A nanobody against KdpD, substitution by substitution

The surface we are looking at is mostly helical, a mix of hydrophobic and charged side chains with a short loop alongside. It belongs to KdpD, the osmosensitive potassium channel histidine kinase of Burkholderia, and the binder that covers it is a nanobody.

Here is the target, possibly a single domain of the protein: MPEPAAIAQPVATPLRIVVVDDNRDSADTLAVLLQMKGHAPRVAYRADEALALARDFVPHLMLVDLTMPDVDGFTLLYELRAIDALRDTTCVALSGHARASDLARTERAGFDDHLVKPVEMVVLDALLERVAHRIQRTP

And here is the starting nanobody: QVQLQESGGGLVQAGGSLRLSCAASGSTSSIDYMGWYRQAPGKQREFVAISVGGKTAYAGSVKGRFTISRDNAKNTVYLQMNSLEPEDTAVYYCNVNVRSASYWGQGTQVTVSA

Here is the predicted structure of the unmutated complex.
């Protein structure tokens, strides 16, 4: 079936997305942007909230702020990876900086990607498309 | 660097209208989005409305009553607030994102009397 070539293509599958960021303004804005793009975002402002939410929601994608009080994003990732139901969840780090040492650290920790805050729209679109394509290809 | 100048707040009776303005100046090429937040006494700051790439979105509590608009020639964002309710009483903040930096206004008070 040919797709409409002259019209923007719709999102084939809405993604379940959890945004984890203790900065409420940043988290809420990113969730609104994701919803405007046709996805199903949920927000957690703390790591413990994020863990509980992820167990019930089983997101396709988690966007995780690295710097949070009490439990940081690296520790949260470690906890998420211990949950069998979330084995296929894509986990992406968010930070204010993306120096080479920061990128190596997040990759070594097991994050699937690393984005610099505030997230540029074109970068977000590219990430969302990659995640959506991976989900659609699962036989 | 971006400077934000907010205006248009004040006291209004329930059912009334106000229009907020926020003018961005300085290094304003490549504005990604502009939006409005508000903070009522004793509450967390909350999202109200956003304008990005010709699209708009609203918090559920204001949808249908508030309209965000932009004048790109003036780098100014507006919030038209109709059918105001006492629950809309808050300090309203302008938010502007330019590349990888986010800027906030100092806020303008909106008070809706019963």
């Amino acid at each position: 079936m040919p797709e409409p070539a002259a019209i923007a293509q719709p999102v084939a599958t809405p993604l379940r997305i959890v945004v984890v960021d203790d900065n409420r303004d940043s988290a809420d804005t990113l969730a609104v942007l994701l919803q405007m793009k046709g996805h199903a975002p949920r927000v957690a402002y703390r790591a413990d909230e994020a863990l509980a939410l992820a167990r019930d929601f089983v997101p396709h994608l988690m966007l995780v702020d690295l710097t949070m009080p009490d439990v940081d994003g690296f520790t949260l990732l470690y906890e998420l990876r211990a949950i069998d139901a979330l084995r296929d969840t894509t986990c992406v780090a968010l930070s204010g900086h993306a120096r080479a040492s920061d990128l190596a650290r997040t990759e070594r920790a097991g994050f699937d990607d690393h984005l610099v805050k505030p997230v540029e729209m074109v970068v977000l679109d590219a990430l969302l498309e990659r995640v959506a394509h991976r989900i659609q290809r699962t036989p | 660097q971006v400077q934000l100048q907010e205006s248009g707040g004040g006291l209004v009776q329930a059912g009334g209208s106000l229009r907020l303005s926020c003018a961005a100046s300085g290094s304003t090429s490549s504005i990604d989005y502009m939006g409005w937040y508000r903070q009522a006494p004793g509450k967390q700051r909350e999202f109200v409305a956003i304008s990005v790439g010709g699209k708009t979105a609203y918090a559920g509590s204001v949808k249908g009553r508030f309209t965000i608009s932009r004048d790109n020639a003036k780098n100014t964002v507006y919030l038209q607030m109709n059918s105001l309710e006492p629950e809309d009483t808050a300090v309203y903040y302008c938010n502007v994102n330019v590349r990888s930096a986010s800027y906030w206004g100092q806020g303008t008070q909106v008070t809706v009397s019963a």

Numbering runs sequentially along each chain, with no antibody scheme. Every structure here is computed, and every verdict on binding comes from a prediction rather than a measurement.

At the start, the nanobody's framework supplies much of the interface. Its Gln44 lies against target Arg24, its Arg45 forms a salt bridge with target Asp25, and its Trp104 rests on that same aspartate. Its Tyr37 hydrogen-bonds to target Thr29, and its Phe47 covers target Val32. From the binding loops, Tyr33 in CDR1 meets target Thr29, while Val52 and Ala57 in CDR2 sit against target Met36. Each variant is made from the best design so far, which we call the incumbent, and is compared with it.

Carrying V52Y, the binder is predicted to bind far better than the starting design. Valine at this CDR2 position reaches only target Met36. Tyrosine extends to target Leu33 and Met121 and hydrogen-bonds to target Lys37, and binder Ile50 now settles against Leu33 too. The likely reason for the gain is that tyrosine offers a broad ring to the hydrophobic side chains and a polar tip to the lysine. This variant becomes the incumbent.

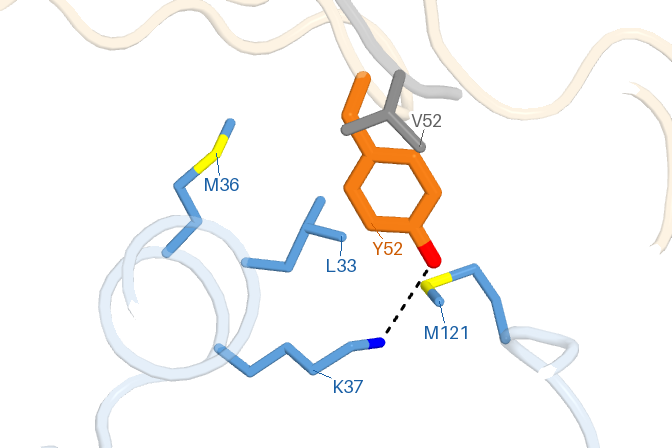
V52Y beside target Leu33, Met36, Lys37 and Met121, with the old side chain in gray, the new one in orange and target residues in blue. Dashes in these pictures mark polar contacts in a single prediction; the text follows the consensus of the predictions, so the two can differ.

With R99K, the modelled complex seems just as tightly bound. Arg99, in the binder's CDR3, only grazes target Glu120, and lysine keeps the positive charge without finding a steady partner. There appears to be little to lose here, and the incumbent keeps its arginine.

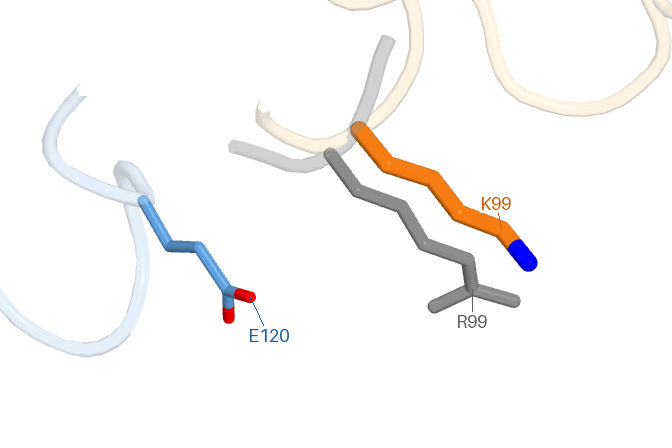
R99K near target Glu120.

Y33F against the incumbent: equivalent in predicted binding. Either ring at this CDR1 position lies on target Thr29 and Leu33, which suggests that the ring does the work and the hydroxyl adds little. Tyrosine stays.

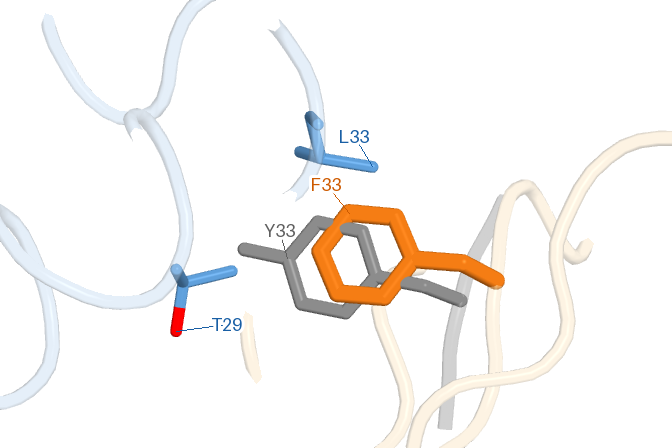
Y33F beside target Thr29 and Leu33.

Carrying Y52F+N97A+S100I, the binder is expected to bind far worse than the incumbent. Beforehand, binder Tyr52 contacts target Leu33, Met121 and Lys37, while in CDR3 Asn97 brushes target Pro118 and Ser100 rests on target Glu120. The variant cannot be placed reliably, so we have no new contacts to read. Phenylalanine lacks the hydroxyl for a hydrogen bond to Lys37, and isoleucine brings a greasy branch near a carboxylate. Either could hurt, but we cannot separate the three substitutions, and none is kept.

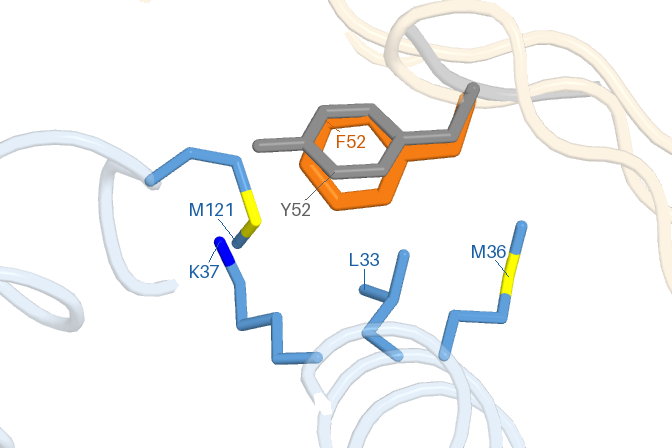
Y52F, with the variant laid onto the earlier design's pose, beside target Leu33, Met36, Lys37 and Met121.

With A57L, the computed complex seems far more loosely bound. The small methyl group of binder Ala57 sits against target Met36, and with leucine there the nanobody has no dependable placement. A larger hydrophobic group might look attractive next to methionine, but the probable lesson is that CDR2 lies too close to the helix to make room. Alanine stays.

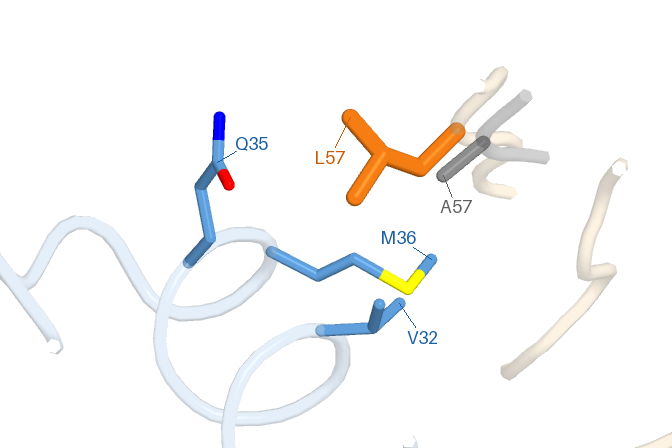
A57L beside target Val32, Gln35 and Met36.

S100G against the incumbent: stronger, by prediction. Binder Ser100 rests on target Glu120, whereas glycine only skims the target loop at Pro118, Val119 and Glu120. The gains appear elsewhere, as binder Arg99 forms a salt bridge with Glu120 and binder Tyr52 now leans on target Lys37. Removing the side chain may let CDR3 settle so that the opposite charges meet. S100G joins V52Y in the incumbent.

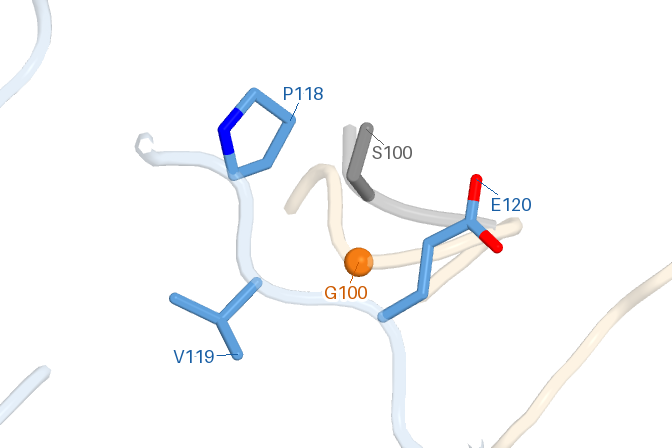
S100G beside target Pro118, Val119 and Glu120.

Carrying Y33F on this new background, the binder is predicted to bind like the incumbent. Phenylalanine again covers target Thr29 and Leu33 as tyrosine does, so the change in CDR3 seems to have given the hydroxyl no new job. The substitution is not taken up.

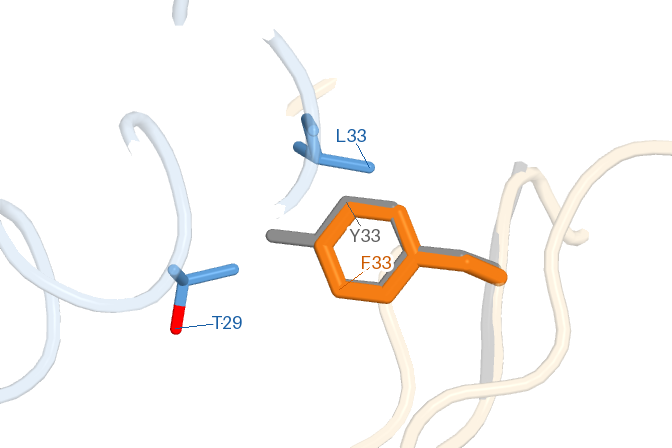
Y33F with target Thr29 and Leu33.

With D32P+K55I+T56I, the complex seems much more loosely bound in the prediction. In the incumbent, Asp32 of CDR1 lies against target Met121, and Lys55 and Thr56 of CDR2 have only glancing contact with target Met36. No trustworthy arrangement emerges for the variant. Proline restricts the backbone, and adjacent isoleucines could reshape CDR2, but the contacts do not tell us which matters. All three are dropped.

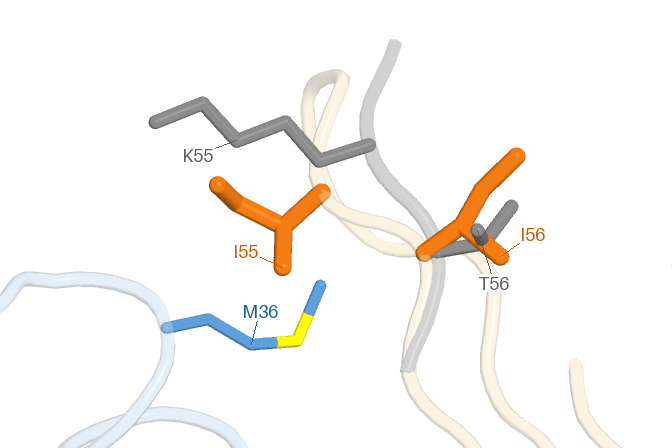
K55I+T56I near target Met36, with the variant laid onto the earlier design's pose.

R99N against the incumbent: weaker in predicted binding. Binder Arg99 now lies along target Glu120 and pairs with its charge. Asparagine, shorter and neutral, makes only faint contact with target Pro118 and Glu120. Losing a long, positive side chain near that glutamate is the plausible cost, and the incumbent stands.

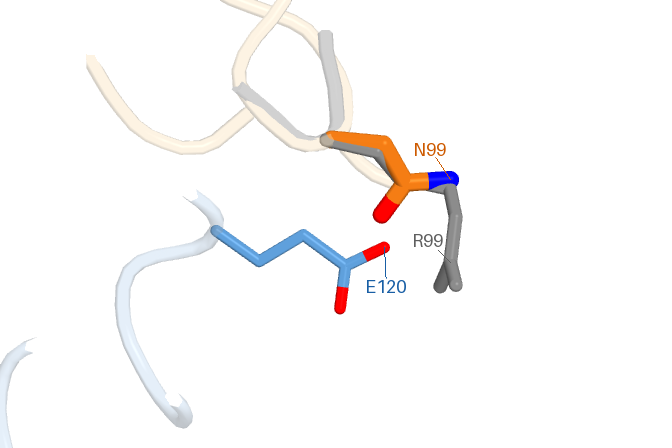
R99N near target Glu120.

Carrying N97Q+R99K+G100A, the binder is predicted to bind better than the incumbent. Binder Asn97 has no steady partner at this stage, while glutamine, one methylene longer, hydrogen-bonds to the backbone of target Val119. Binder Lys99 gives up the salt bridge and only grazes target Glu120, and Ala100 touches the target loop lightly, much as glycine does. The backbone bond is a tempting explanation, though no variant tests N97Q alone. All three substitutions pass into the incumbent.

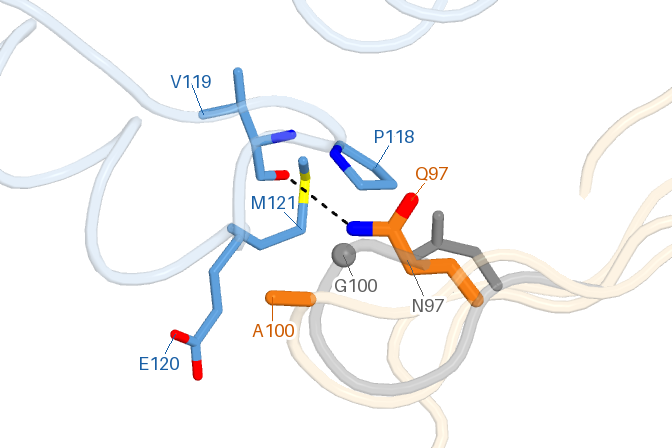
N97Q+G100A beside target Pro118, Val119, Glu120 and Met121.

With D32N+Y33W+Y52A, the modelled complex seems far more loosely bound. The CDR1 contacts survive, with Asn32 on target Met121 and Trp33 on target Thr29 and Leu33. But where binder Tyr52 spans target Leu33, Met36, Lys37 and Met121, alanine keeps only Met36. The hydrogen bond to Lys37 goes, as does the one from binder Gln97 to target Val119. The missing tyrosine is the leading suspect, although the bulky tryptophan or the lost charge may contribute. We keep the incumbent.

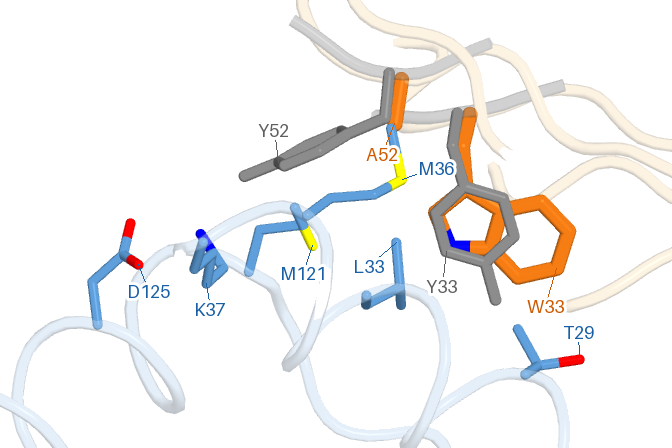
Y33W+Y52A among target Thr29, Leu33, Met36, Lys37, Met121 and Asp125.

A101H against the incumbent: equivalent, as computed. Alanine and histidine at this CDR3 position both just brush target Pro118. The position seems to lie at the rim, where a ring fits without adding anything, and alanine remains.

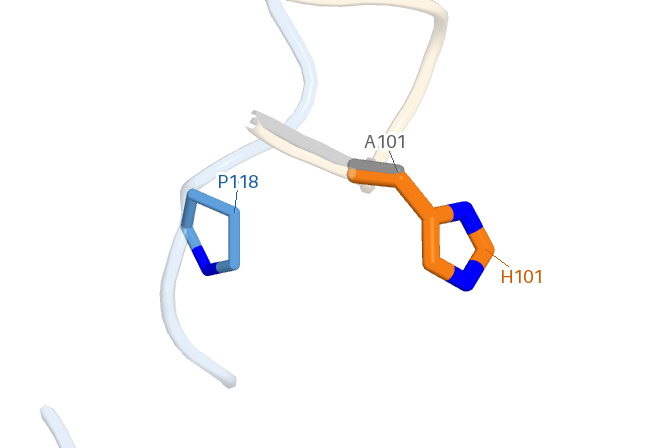
A101H near target Pro118.

Carrying V98I, the binder is expected to bind like the incumbent. Neither side chain at this CDR3 position makes lasting contact with the target, so the extra carbon presumably has nothing to engage. Valine is retained.

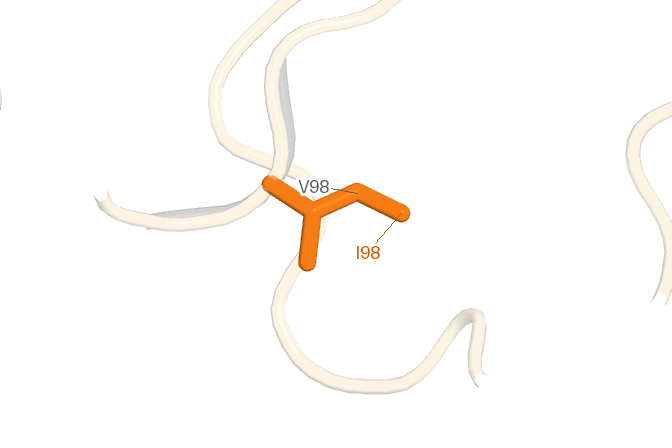
V98I, with no target residue close enough to be drawn.

With K99R, the predicted complex seems just as tightly bound. Arginine lies more fully against target Glu120 than the binder's lysine does, but the earlier salt bridge does not return. The two have now tied in both directions, while asparagine does worse, which suggests that either long, positive side chain will serve. Lysine stays.

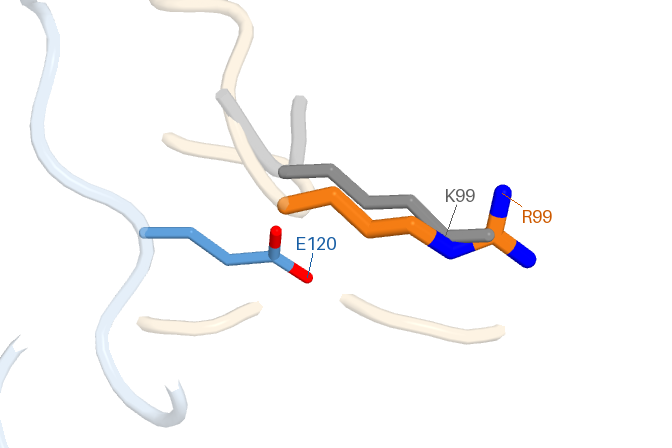
K99R near target Glu120.

Y33K+I50F+K99V against the incumbent: far weaker, by prediction. Beforehand, binder Tyr33 covers target Thr29 and Leu33, binder Ile50 sits on target Leu33 and Met36, and binder Lys99 grazes target Glu120. Afterwards, the nanobody's position is too uncertain to interpret. A charge beside leucine, a crowding ring at position 50 and a lost charge near the glutamate are all possible causes, and none is isolated. The variant is set aside.

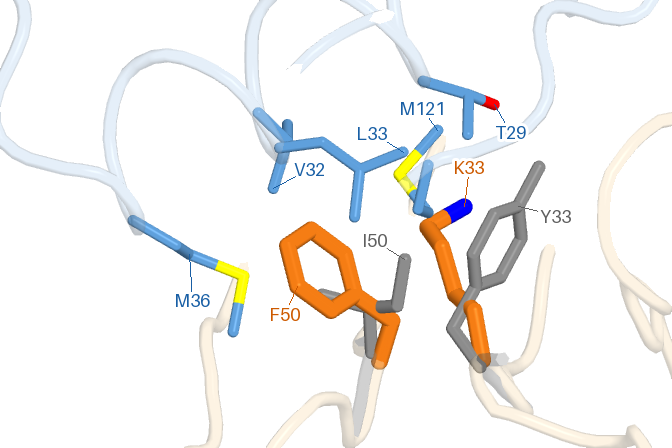
Y33K+I50F, with the variant laid onto the earlier design's pose, beside target Thr29, Val32, Leu33, Met36 and Met121.

Carrying Y52A+A57G+A100Y, the binder is predicted to bind far worse than the incumbent. Binder position 52 loses target Leu33, Met36 and Lys37 and retains only Met121, while Gly57 scarcely reaches the Met36 that alanine rests on. Binder Tyr100, for all its size, merely brushes target Pro118 and loses alanine's light contact with Glu120. There are gains: binder Asp32 hydrogen-bonds to the backbone of target Met121, binder Gln97 meets target Pro118, and binder Lys99 settles on target Glu120. They apparently cannot make up for the thinner CDR2 contact, though the substitutions are again tested only together. None is kept.

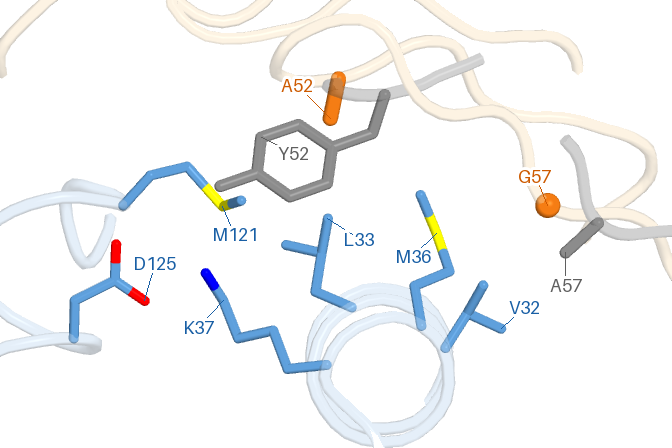
Y52A+A57G among target Val32, Leu33, Met36, Lys37, Met121 and Asp125.

The best design overall is therefore the starting nanobody with V52Y+N97Q+R99K+S100A, position 100 having passed through glycine. It is predicted to bind far better than the start, and its interface is modelled with confidence.

Here is its sequence: QVQLQESGGGLVQAGGSLRLSCAASGSTSSIDYMGWYRQAPGKQREFVAISYGGKTAYAGSVKGRFTISRDNAKNTVYLQMNSLEPEDTAVYYCNVQVKAASYWGQGTQVTVSA

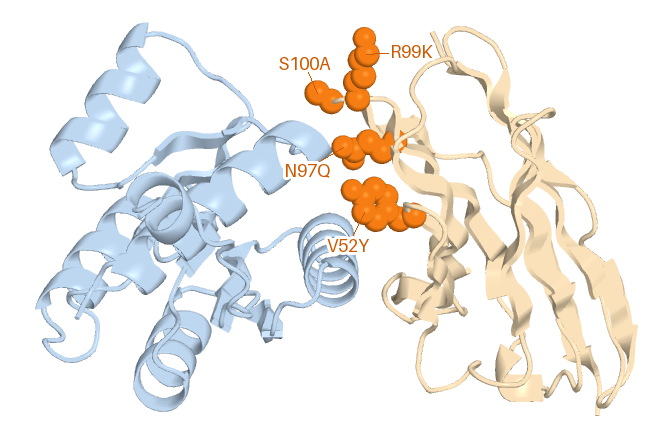
The whole final complex, with the target in pale blue, the binder in pale orange and the side chains of V52Y+N97Q+R99K+S100A as orange spheres.

So what does this target want? Above all, the predictions favor tyrosine at binder position 52, with its ring among target Leu33, Met36 and Met121 and a hydrogen bond to target Lys37. Around it they favor tyrosine or phenylalanine at 33 and a small alanine at 57, with Ile50 on the same hydrophobic patch and Asp32 against target Met121. Binder Tyr37, Gln44, Arg45, Phe47 and Trp104 hold the helix from target Arg24 to Val32, although no variant tests them.

Along the target loop, the predictions favor a CDR3 that combines glutamine at 97, reaching the backbone of target Val119, with lysine or arginine at 99 near target Glu120 and a very small residue at 100. Binder Ser102 rests on target Pro118, and the changes tried at 98 and 101 make little difference. The things to avoid, as far as the predictions go, are added bulk at 57, a short neutral side chain at 99 and, on the evidence of combined substitutions only, stripping the ring or the hydroxyl from position 52.